# Side-chain requirements of an antibody Fv against a DUF1825 protein

The target was a DUF1825 domain-containing protein from Caudoviricetes.

Target sequence: MSDFFKNEMVRGDIQEMAELQQYCMRAMMTFPALSPEKQYEYFDVLMTLIEKQKIFYTRLTLSDDEEAKEMLKSMRDGALLLGAEPGENLLEMFDDLLTKVEKMRAEAQRRMDA

Starting Fv, numbered sequentially along its heavy (H:) and light (L:) chains: VH: QVQLQESGPGLVKPSETLSLTCTVSGFSASSYNVHWVRQAPGKGLEWLGVIYVSGSTAYNTPFTSRLTISVDTSKNQFSLKLSSVTAADTAVYYCARDVYVALDHWGQGTLVTVSS VL: EIVLTQSPDFQSVTPKEKVTITCRASQSVGFYLHWYQQKPDQSPKLLIKHAALLASGIPSRFSGSGSGTDFTLTINSLEAEDAATYYCQQDKDSPWTFGQGTKLEIK

The two are predicted to dock like this:
Amino acid sequence: MSDFFKNEMVRGDIQEMAELQQYCMRAMMTFPALSPEKQYEYFDVLMTLIEKQKIFYTRLTLSDDEEAKEMLKSMRDGALLLGAEPGENLLEMFDDLLTKVEKMRAEAQRRMDA
Amino acid sequence: QVQLQESGPGLVKPSETLSLTCTVSGFSASSYNVHWVRQAPGKGLEWLGVIYVSGSTAYNTPFTSRLTISVDTSKNQFSLKLSSVTAADTAVYYCARDVYVALDHWGQGTLVTVSS
Amino acid sequence: EIVLTQSPDFQSVTPKEKVTITCRASQSVGFYLHWYQQKPDQSPKLLIKHAALLASGIPSRFSGSGSGTDFTLTINSLEAEDAATYYCQQDKDSPWTFGQGTKLEIK
């Protein structure tokens, strides 16, 4: 395990992202049946996850660590498989996702407050 | 390191307002939901309410007319106010952080006694 | 309001034995069921979230199972430090509710 991945903050962030991802997958399966409060919480968790992914991606781009470079390559390859253009700025992609999810959260908040 | 600490008067007179502060560290008050939970001596846990990151609140039904939860993000502090208290409001009051929609970090709790 | 009923209310147990605590919901909570441990004079501590996911730092002897209305907390080999009161909690619907608690003590 490289020095980058031995860092306890890095390992903690990876674990938190995995748990958030698991929650989002499970909640999506039943999303229409969720109460307005729970739908709001779903989008809140999803925004937290995307923010953590964006921060983690940034750390990877700033690292000289070989395992970090391999993970960065894997994230970029994954984005290409999902339709991203070669060389596309993934930070802009994360920001676009945050904007879309924020609008969905605001709509859920309006239903929660109604 | 995530920490929450409740503070406030330990003794409140009947009919007055119970007022507590939850000071948080290791995370920003603007980034997480915070809940208040109380426990009467020898009894179980009772959820009081939540303040969401958005600033919206939700309160347990018996408390909707008496409870106010608020946040001051510049001080990293949450507040609870419970008006018109009686002896039935005697309890240990906790603040707790919501991550993944479960309460993963709790304060130490503060005992509030309602007595003449 | 969703009522959570725990069983048993109290159990006296021998170290190293397996302990099972149940939580029954008055209506389905899906996987939105969590377990907390509270030792005397301490605040509650999250053990299990979302029915079966072990919280950070919790020993692997703790496990959770169930979905919908019937949930189980299991301690596979009880340790002396596990003497505590255990609560289930649902957050599927507001208001959030807790079970009445199950007190475990060591024989």

All structures and outcomes reported here were computed predictions, unverified by experiment.

## The light-chain aromatics and CDR-H2

The first trial put leucine in place of L:Phe31 and aspartate in place of L:Tyr32. Set against the starting Fv, which served as the working design, its predicted binding was far inferior. These CDR-L1 rings had shared target Tyr23, with L:Phe31 also covering target Arg26 and Ala27, and L:Tyr32 target Leu34 and Lys38. The variant could not be placed reliably, perhaps because so much aromatic surface was gone.

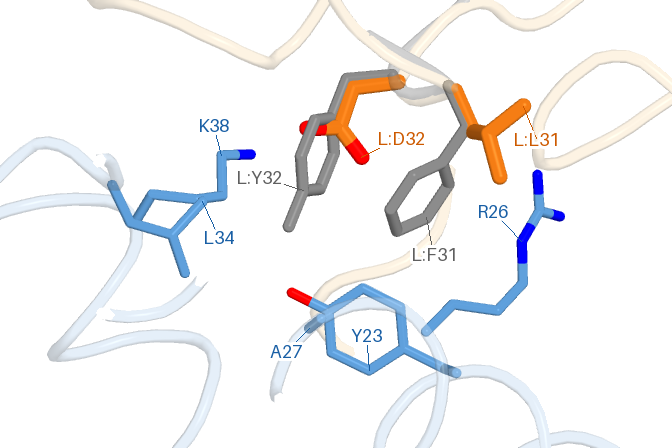
Leucine in place of L:Phe31 and aspartate in place of L:Tyr32, overlaid on the earlier pose, with old side chains gray, new ones orange, and target Tyr23, Arg26, Ala27, Leu34 and Lys38 blue. Throughout, dashed lines are the polar contacts of just the one model drawn; the discussion ignores those that don't recur across predictions.

The second trial combined lysine in place of H:Tyr100, tyrosine in place of L:Phe31 and alanine in place of L:Asp91. If tested, it was expected to fall far behind the working design. H:Tyr100 in CDR-H3 had rested against target Glu16 and Leu20, while L:Asp91 in CDR-L3 had formed a salt bridge with target Lys38 that alanine could not make. No dependable binding geometry emerged, and the three effects could not be separated.

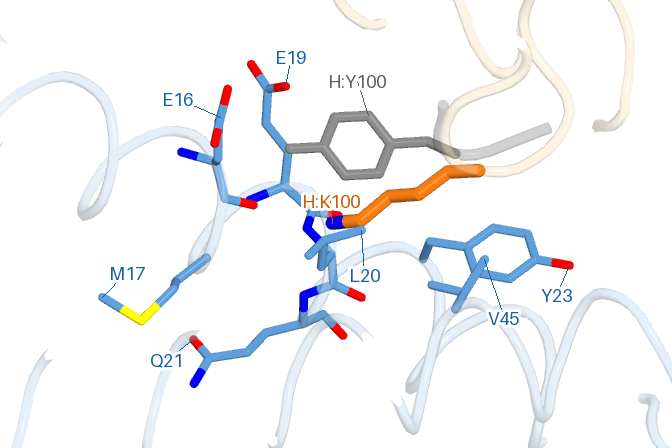
Lysine in place of H:Tyr100, overlaid on the earlier pose near target Glu16, Glu19, Leu20 and Tyr23.

The third trial introduced phenylalanine in place of H:Ser54, glutamine in place of H:Val101 and glutamate in place of L:Tyr32. Versus the working design, it was predicted to bind much worse. H:Ser54 in CDR-H2 had lain against target Tyr40 and Gln109, and H:Val101 in CDR-H3 against target Tyr23 and Glu41. The new contacts were unresolved, but enlarging a small residue while making two packing residues more polar could have disturbed several sites.

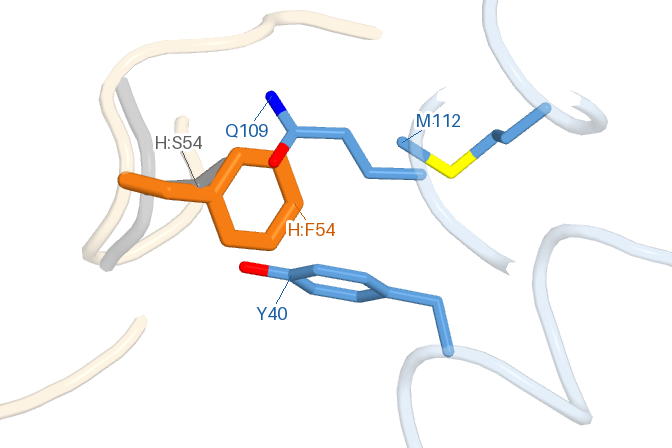
Phenylalanine in place of H:Ser54, overlaid on the earlier pose beside target Tyr40, Gln109 and Met112.

Carrying only tyrosine in place of L:Phe31, the binder of the fourth trial was expected to attach far less firmly than the working design. A single added hydroxyl left the model without a settled complex. The patch formed by target Tyr23, Arg26 and Ala27 may have offered neither room nor a hydrogen-bond partner for it. This substitution alone could have accounted for the second trial's loss.

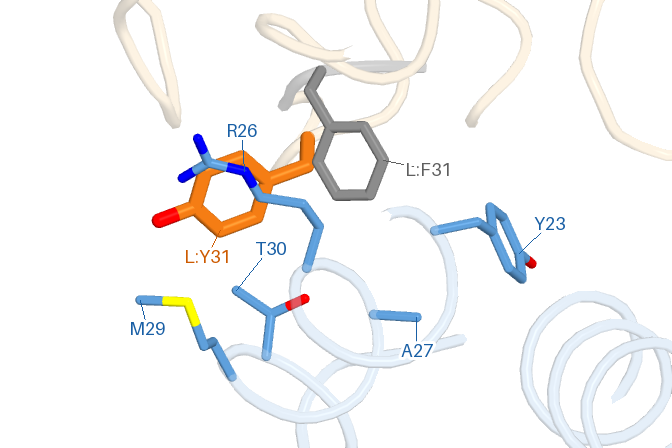
Tyrosine in place of L:Phe31, with target Tyr23, Arg26, Ala27, Met29 and Thr30.

The fifth trial placed tyrosine in place of L:His50 in CDR-L2. Its computed outcome, relative to the working design, was a large loss. The histidine had packed against target Tyr23 and shared a backbone hydrogen bond with target Arg26. The longer tyrosine plausibly fitted this site poorly, although its position was too uncertain to confirm that.

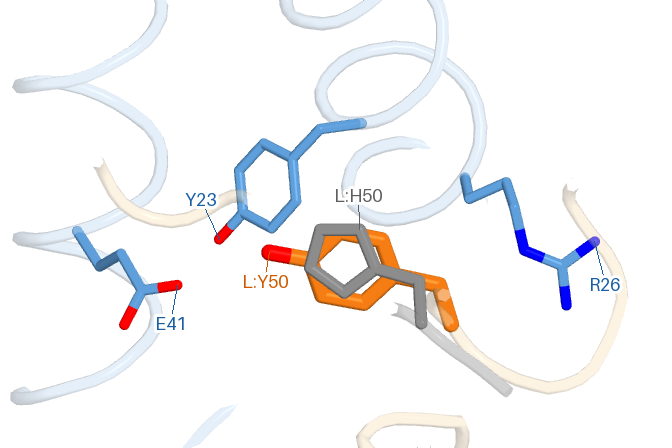
Tyrosine in place of L:His50, with target Tyr23, Arg26 and Glu41.

The sixth trial paired methionine in place of H:Ser54 with phenylalanine in place of L:Tyr32. The predicted verdict was greatly reduced binding compared with the working design. Phenylalanine retained the ring that had met target Tyr23, Leu34 and Lys38 but lacked its hydroxyl, while methionine added bulk where serine had adjoined target Tyr40. With no trustworthy structure, either remained a possible cause.

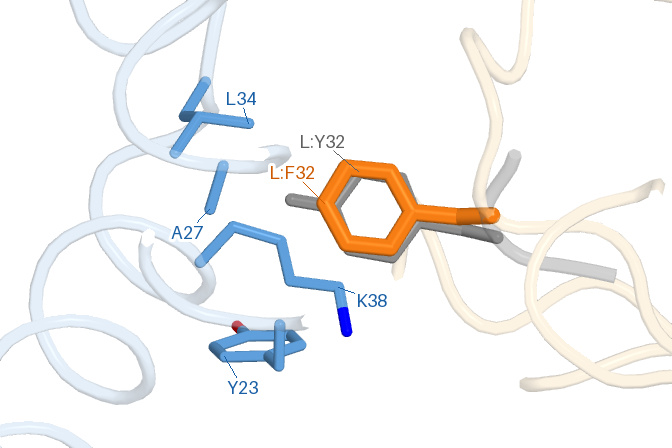
Phenylalanine in place of L:Tyr32, with target Tyr23, Ala27, Leu34 and Lys38.

In the seventh trial, phenylalanine in place of H:Tyr52 and leucine in place of L:Tyr32 were set against the working design, and modelled binding was far inferior. H:Tyr52 in CDR-H2 had contacted target Tyr40, Glu41 and Met112. Both positions lost a hydroxyl, and the light-chain position also lost its ring. The model could not orient this variant reliably, leaving open which mattered more.

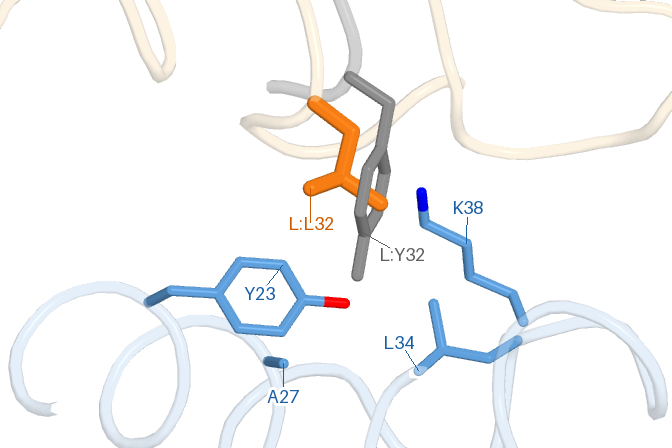
Leucine in place of L:Tyr32, with target Tyr23, Ala27, Leu34 and Lys38.

The eighth trial, aspartate in place of H:Ser54, was expected to come out far behind the working design. Serine had sat close to target Tyr40 and Gln109, with a backbone hydrogen bond to the former, whereas aspartate's contacts could not be assigned. A site with little spare room would explain this result and fit the earlier phenylalanine and methionine variants, though charge may also have contributed.

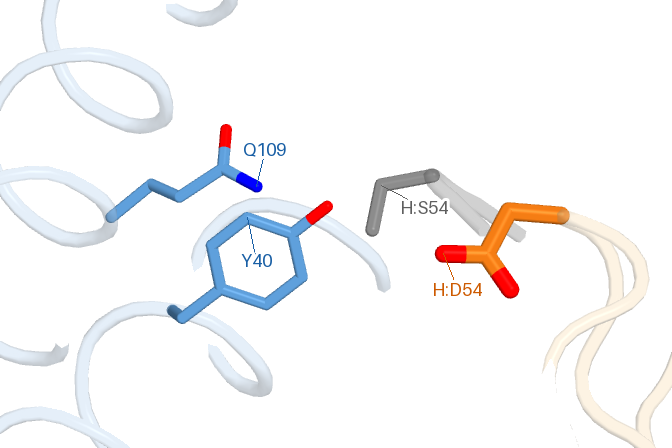
Aspartate in place of H:Ser54, with target Tyr40 and Gln109.

The ninth trial joined tyrosine in place of L:Phe31 with phenylalanine in place of L:Leu53. Versus the working design, it was computed to bind much worse. L:Leu53 in CDR-L2 had only grazed target Gln22. The complex was again poorly defined, and a larger side chain at this margin evidently did not offset the tyrosine at L:31.

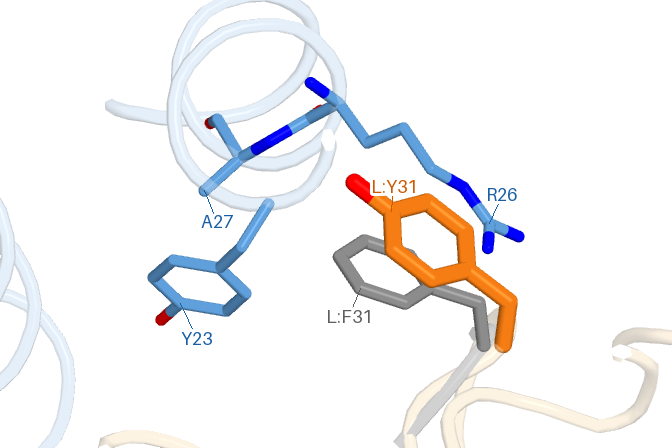
Tyrosine in place of L:Phe31, overlaid on the earlier pose with target Tyr23, Arg26 and Ala27.

## CDR-L3 and the interface margins

With glycine in place of H:Ser56 and arginine in place of L:Lys92, the binder of the tenth trial was predicted to attach less firmly than the working design. The CDR-H2 serine had lightly touched target Gln109, Met112 and Asp113, and the CDR-L3 lysine target Ser35 and Lys38. These faint contacts did not explain the loss, and the variant's placement was uncertain.

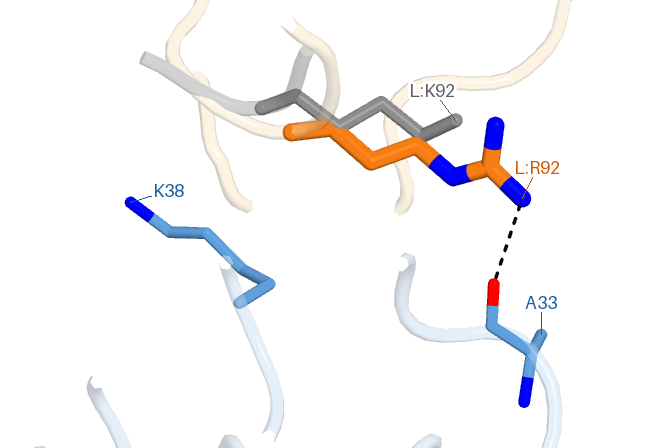
Arginine in place of L:Lys92, with target Ala33 and Lys38.

The eleventh trial combined phenylalanine in place of L:Tyr32, aspartate in place of L:Ala52 and phenylalanine in place of L:Lys92. The predicted outcome against the working design was a loss. Of the original residues, only L:Tyr32 had packed closely on the target, and L:Ala52 in CDR-L2 had made no consistent contact. The missing hydroxyl was therefore a suspect, but the complex was too ill-defined to say more.

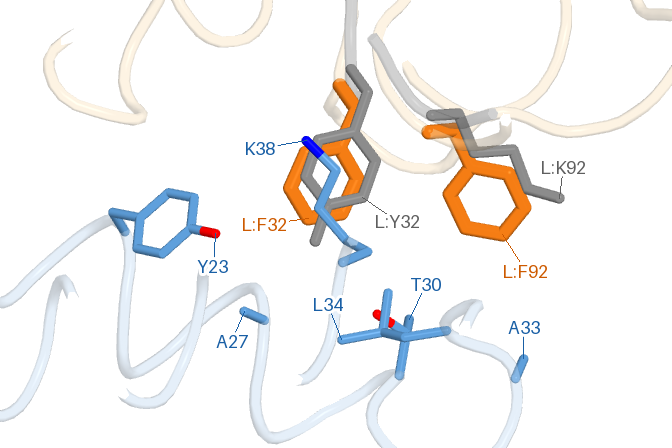
Phenylalanine in place of both L:Tyr32 and L:Lys92, with target Tyr23, Ala33, Leu34 and Lys38.

The twelfth trial used threonine in place of H:Ser54, aspartate in place of L:Phe31 and threonine in place of L:Asp91. The computed verdict was sharply reduced binding, so the starting Fv remained the working design. No reliable arrangement was found. Plausible causes were added bulk beside target Tyr40, removal of a ring from target Tyr23 and loss of the charge paired with target Lys38.

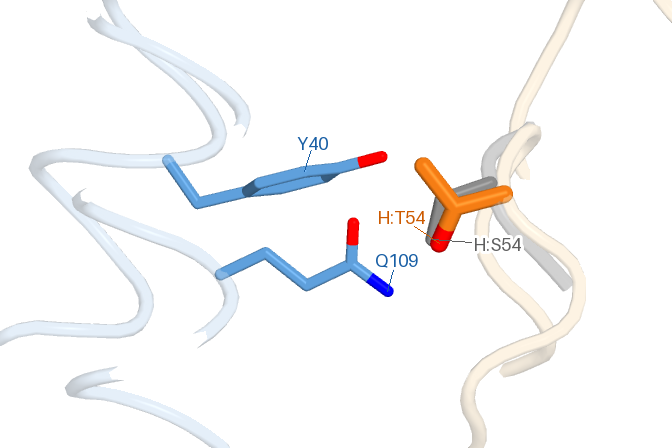
Threonine in place of H:Ser54, overlaid on the earlier pose beside target Tyr40 and Gln109.

## CDR-L2, CDR-H2 and CDR-L3

The thirteenth trial set aspartate in place of L:Ala52, on its own, against the working design, and its predicted binding was superior. Where alanine had lacked a steady partner, the carboxylate formed a salt bridge with target Arg26, a helical residue already engaged by L:Phe31 and L:His50. L:Tyr32 also gained a hydrogen bond to target Tyr23. Pairing the arginine's charge probably drove the gain, and the eleventh trial's loss now appeared to stem from its other substitutions. This variant became the working design.

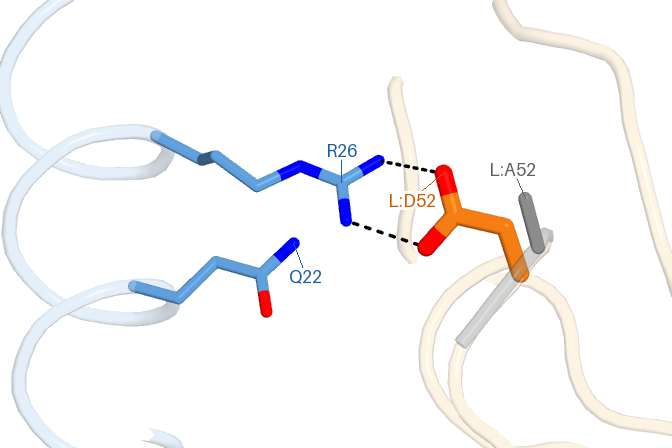
Aspartate in place of L:Ala52, with target Gln22 and Arg26.

The fourteenth trial added lysine in place of H:Ala58, valine in place of L:Leu53 and phenylalanine in place of L:Lys92. It was expected to come out ahead of the working design, and all three were carried forward. Unlike alanine, H:Lys58 reached from CDR-H2 to target Glu37, packing against it and forming a salt bridge. L:Phe92 only brushed target Ala33, Leu34, Ser35 and Lys38. L:Val53 gave up the packing that leucine had by then made on target Glu19 and merely skimmed target Arg26, while framework residue L:Lys49 lost its salt bridge to that glutamate. The new ion pair was the likeliest benefit, although it was not isolated.

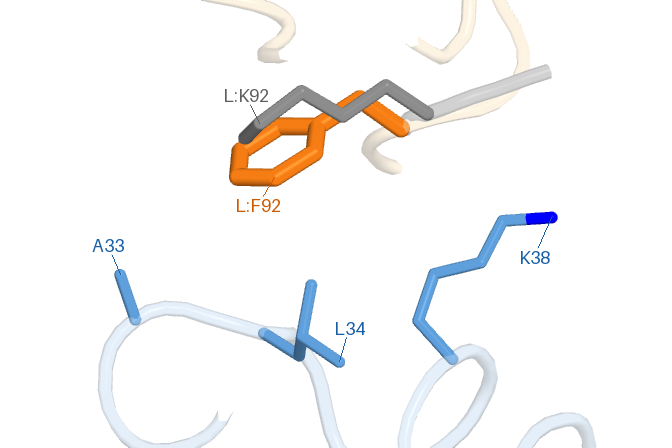
Phenylalanine in place of L:Lys92, with target Ala33, Leu34 and Lys38.

The fifteenth trial introduced isoleucine in place of H:Tyr52 and glutamine in place of L:Asp91. Versus the working design, it was modelled to bind worse, and neither was kept. Isoleucine did not maintain the tyrosine's contact with target Met112. Glutamine preserved the backbone hydrogen bond to target Lys38 but, being neutral, forfeited the salt bridge. Either missing interaction could have been responsible.

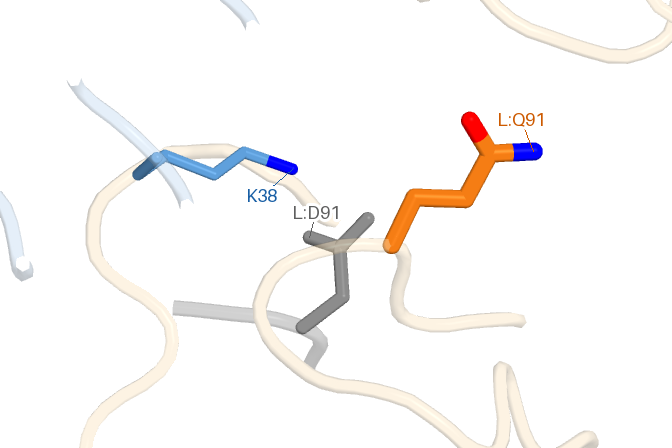
Glutamine in place of L:Asp91, with target Lys38.

## CDR-H3 and its surroundings

Carrying leucine in place of H:Val99 and glycine in place of H:Val101, the binder of the sixteenth trial was predicted to attach more firmly than the working design, which it replaced. Neither residue at H:99 contacted the target consistently. H:Val101 had by then only grazed target Lys38 and Glu41, whereas glycine made a backbone hydrogen bond to that glutamate. Removing the side chain may have let the loop approach the helix, though an indirect contribution from leucine remained possible. Elsewhere, target Glu19 regained its salt bridge with L:Lys49 and packed against L:Val53, while L:Tyr32 lost its hydrogen bond to target Tyr23.

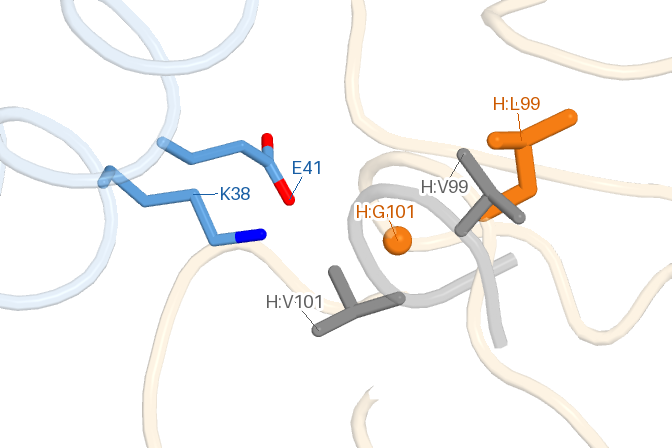
Leucine in place of H:Val99 and glycine in place of H:Val101, with target Lys38 and Glu41.

The seventeenth trial combined lysine in place of H:Ser56, isoleucine in place of H:Tyr100 and tyrosine in place of L:Asp52. Compared with the working design, the computed outcome was a loss. Lysine exchanged the serine's hydrogen bond to target Asp113 for one to the backbone of target Met112. Isoleucine still packed against target Glu41 and Val45 and reached target Tyr23, but lost the contact with target Leu20 and the hydrogen bond to target Thr48. L:Tyr52 lay against target Gln22 and Arg26, hydrogen-bonding to the former, at the cost of the salt bridge. Packing of H:Tyr52 on target Met112 and of L:Val53 on target Glu19 also disappeared. Together, the new contacts apparently did not repay those surrendered.

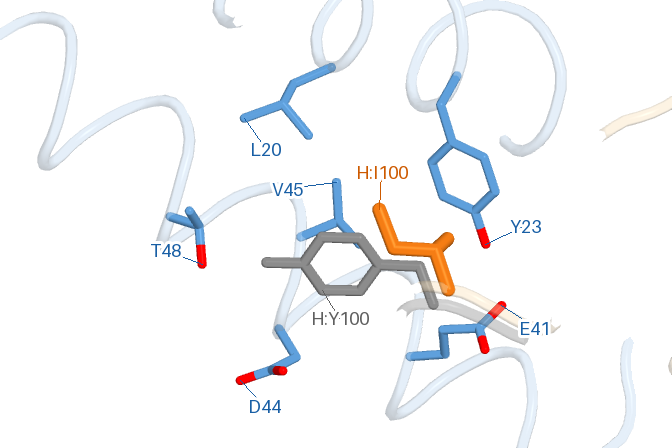
Isoleucine in place of H:Tyr100, with target Leu20, Tyr23, Glu41, Asp44, Val45 and Thr48.

## The interface as a whole

The best design was that of the sixteenth trial. Its interface was modelled with confidence, and it was predicted to bind far better than the starting Fv.

Final sequence: VH: QVQLQESGPGLVKPSETLSLTCTVSGFSASSYNVHWVRQAPGKGLEWLGVIYVSGSTKYNTPFTSRLTISVDTSKNQFSLKLSSVTAADTAVYYCARDLYGALDHWGQGTLVTVSS VL: EIVLTQSPDFQSVTPKEKVTITCRASQSVGFYLHWYQQKPDQSPKLLIKHADVLASGIPSRFSGSGSGTDFTLTINSLEAEDAATYYCQQDFDSPWTFGQGTKLEIK

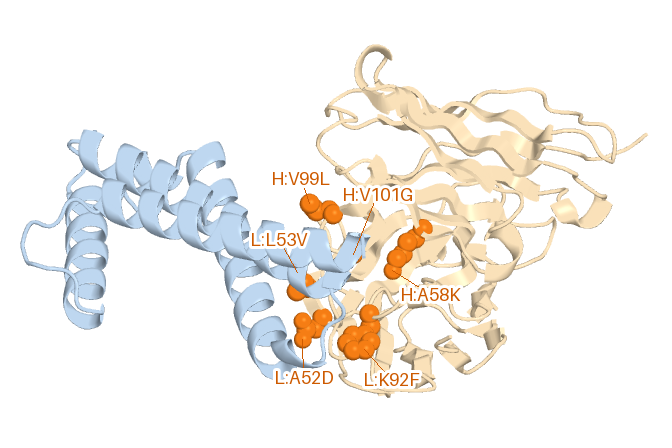
The final complex, with the target pale blue, the binder pale orange and side chains that differ from the start as orange spheres.

The predictions favored a light-chain cluster of L:Phe31, L:Tyr32 and L:His50 around target Tyr23. They also favored complementary charges around it: L:Asp52 for target Arg26, L:Asp91 for target Lys38, H:Lys58 for target Glu37 and L:Lys49 for target Glu19. Of these pairings, only the first was tested alone. The acidic H:Asp98 and L:Asp91 both remained near target Glu41, so some like-charge proximity was tolerated.

On the heavy chain, the preferred design used tyrosine at H:52 against target Glu37 and Met112, and serine at H:56 to hydrogen-bond with target Asp113. Tyrosine at H:100 covered target Leu20, Glu41 and Val45 while bonding to target Thr48, and glycine at H:101 offered its backbone to target Glu41. These preferences rested on combined substitutions and were correspondingly less certain.

The changes most clearly disfavored were tyrosine at L:31 or L:50 and aspartate at H:54, each a large predicted loss alone. Every variant that replaced L:Tyr32 or L:Asp91, or enlarged H:Ser54, also fell behind. Overall, the predictions favored leaving the aromatic contacts intact and giving the target's charged residues oppositely charged partners at previously unengaged positions.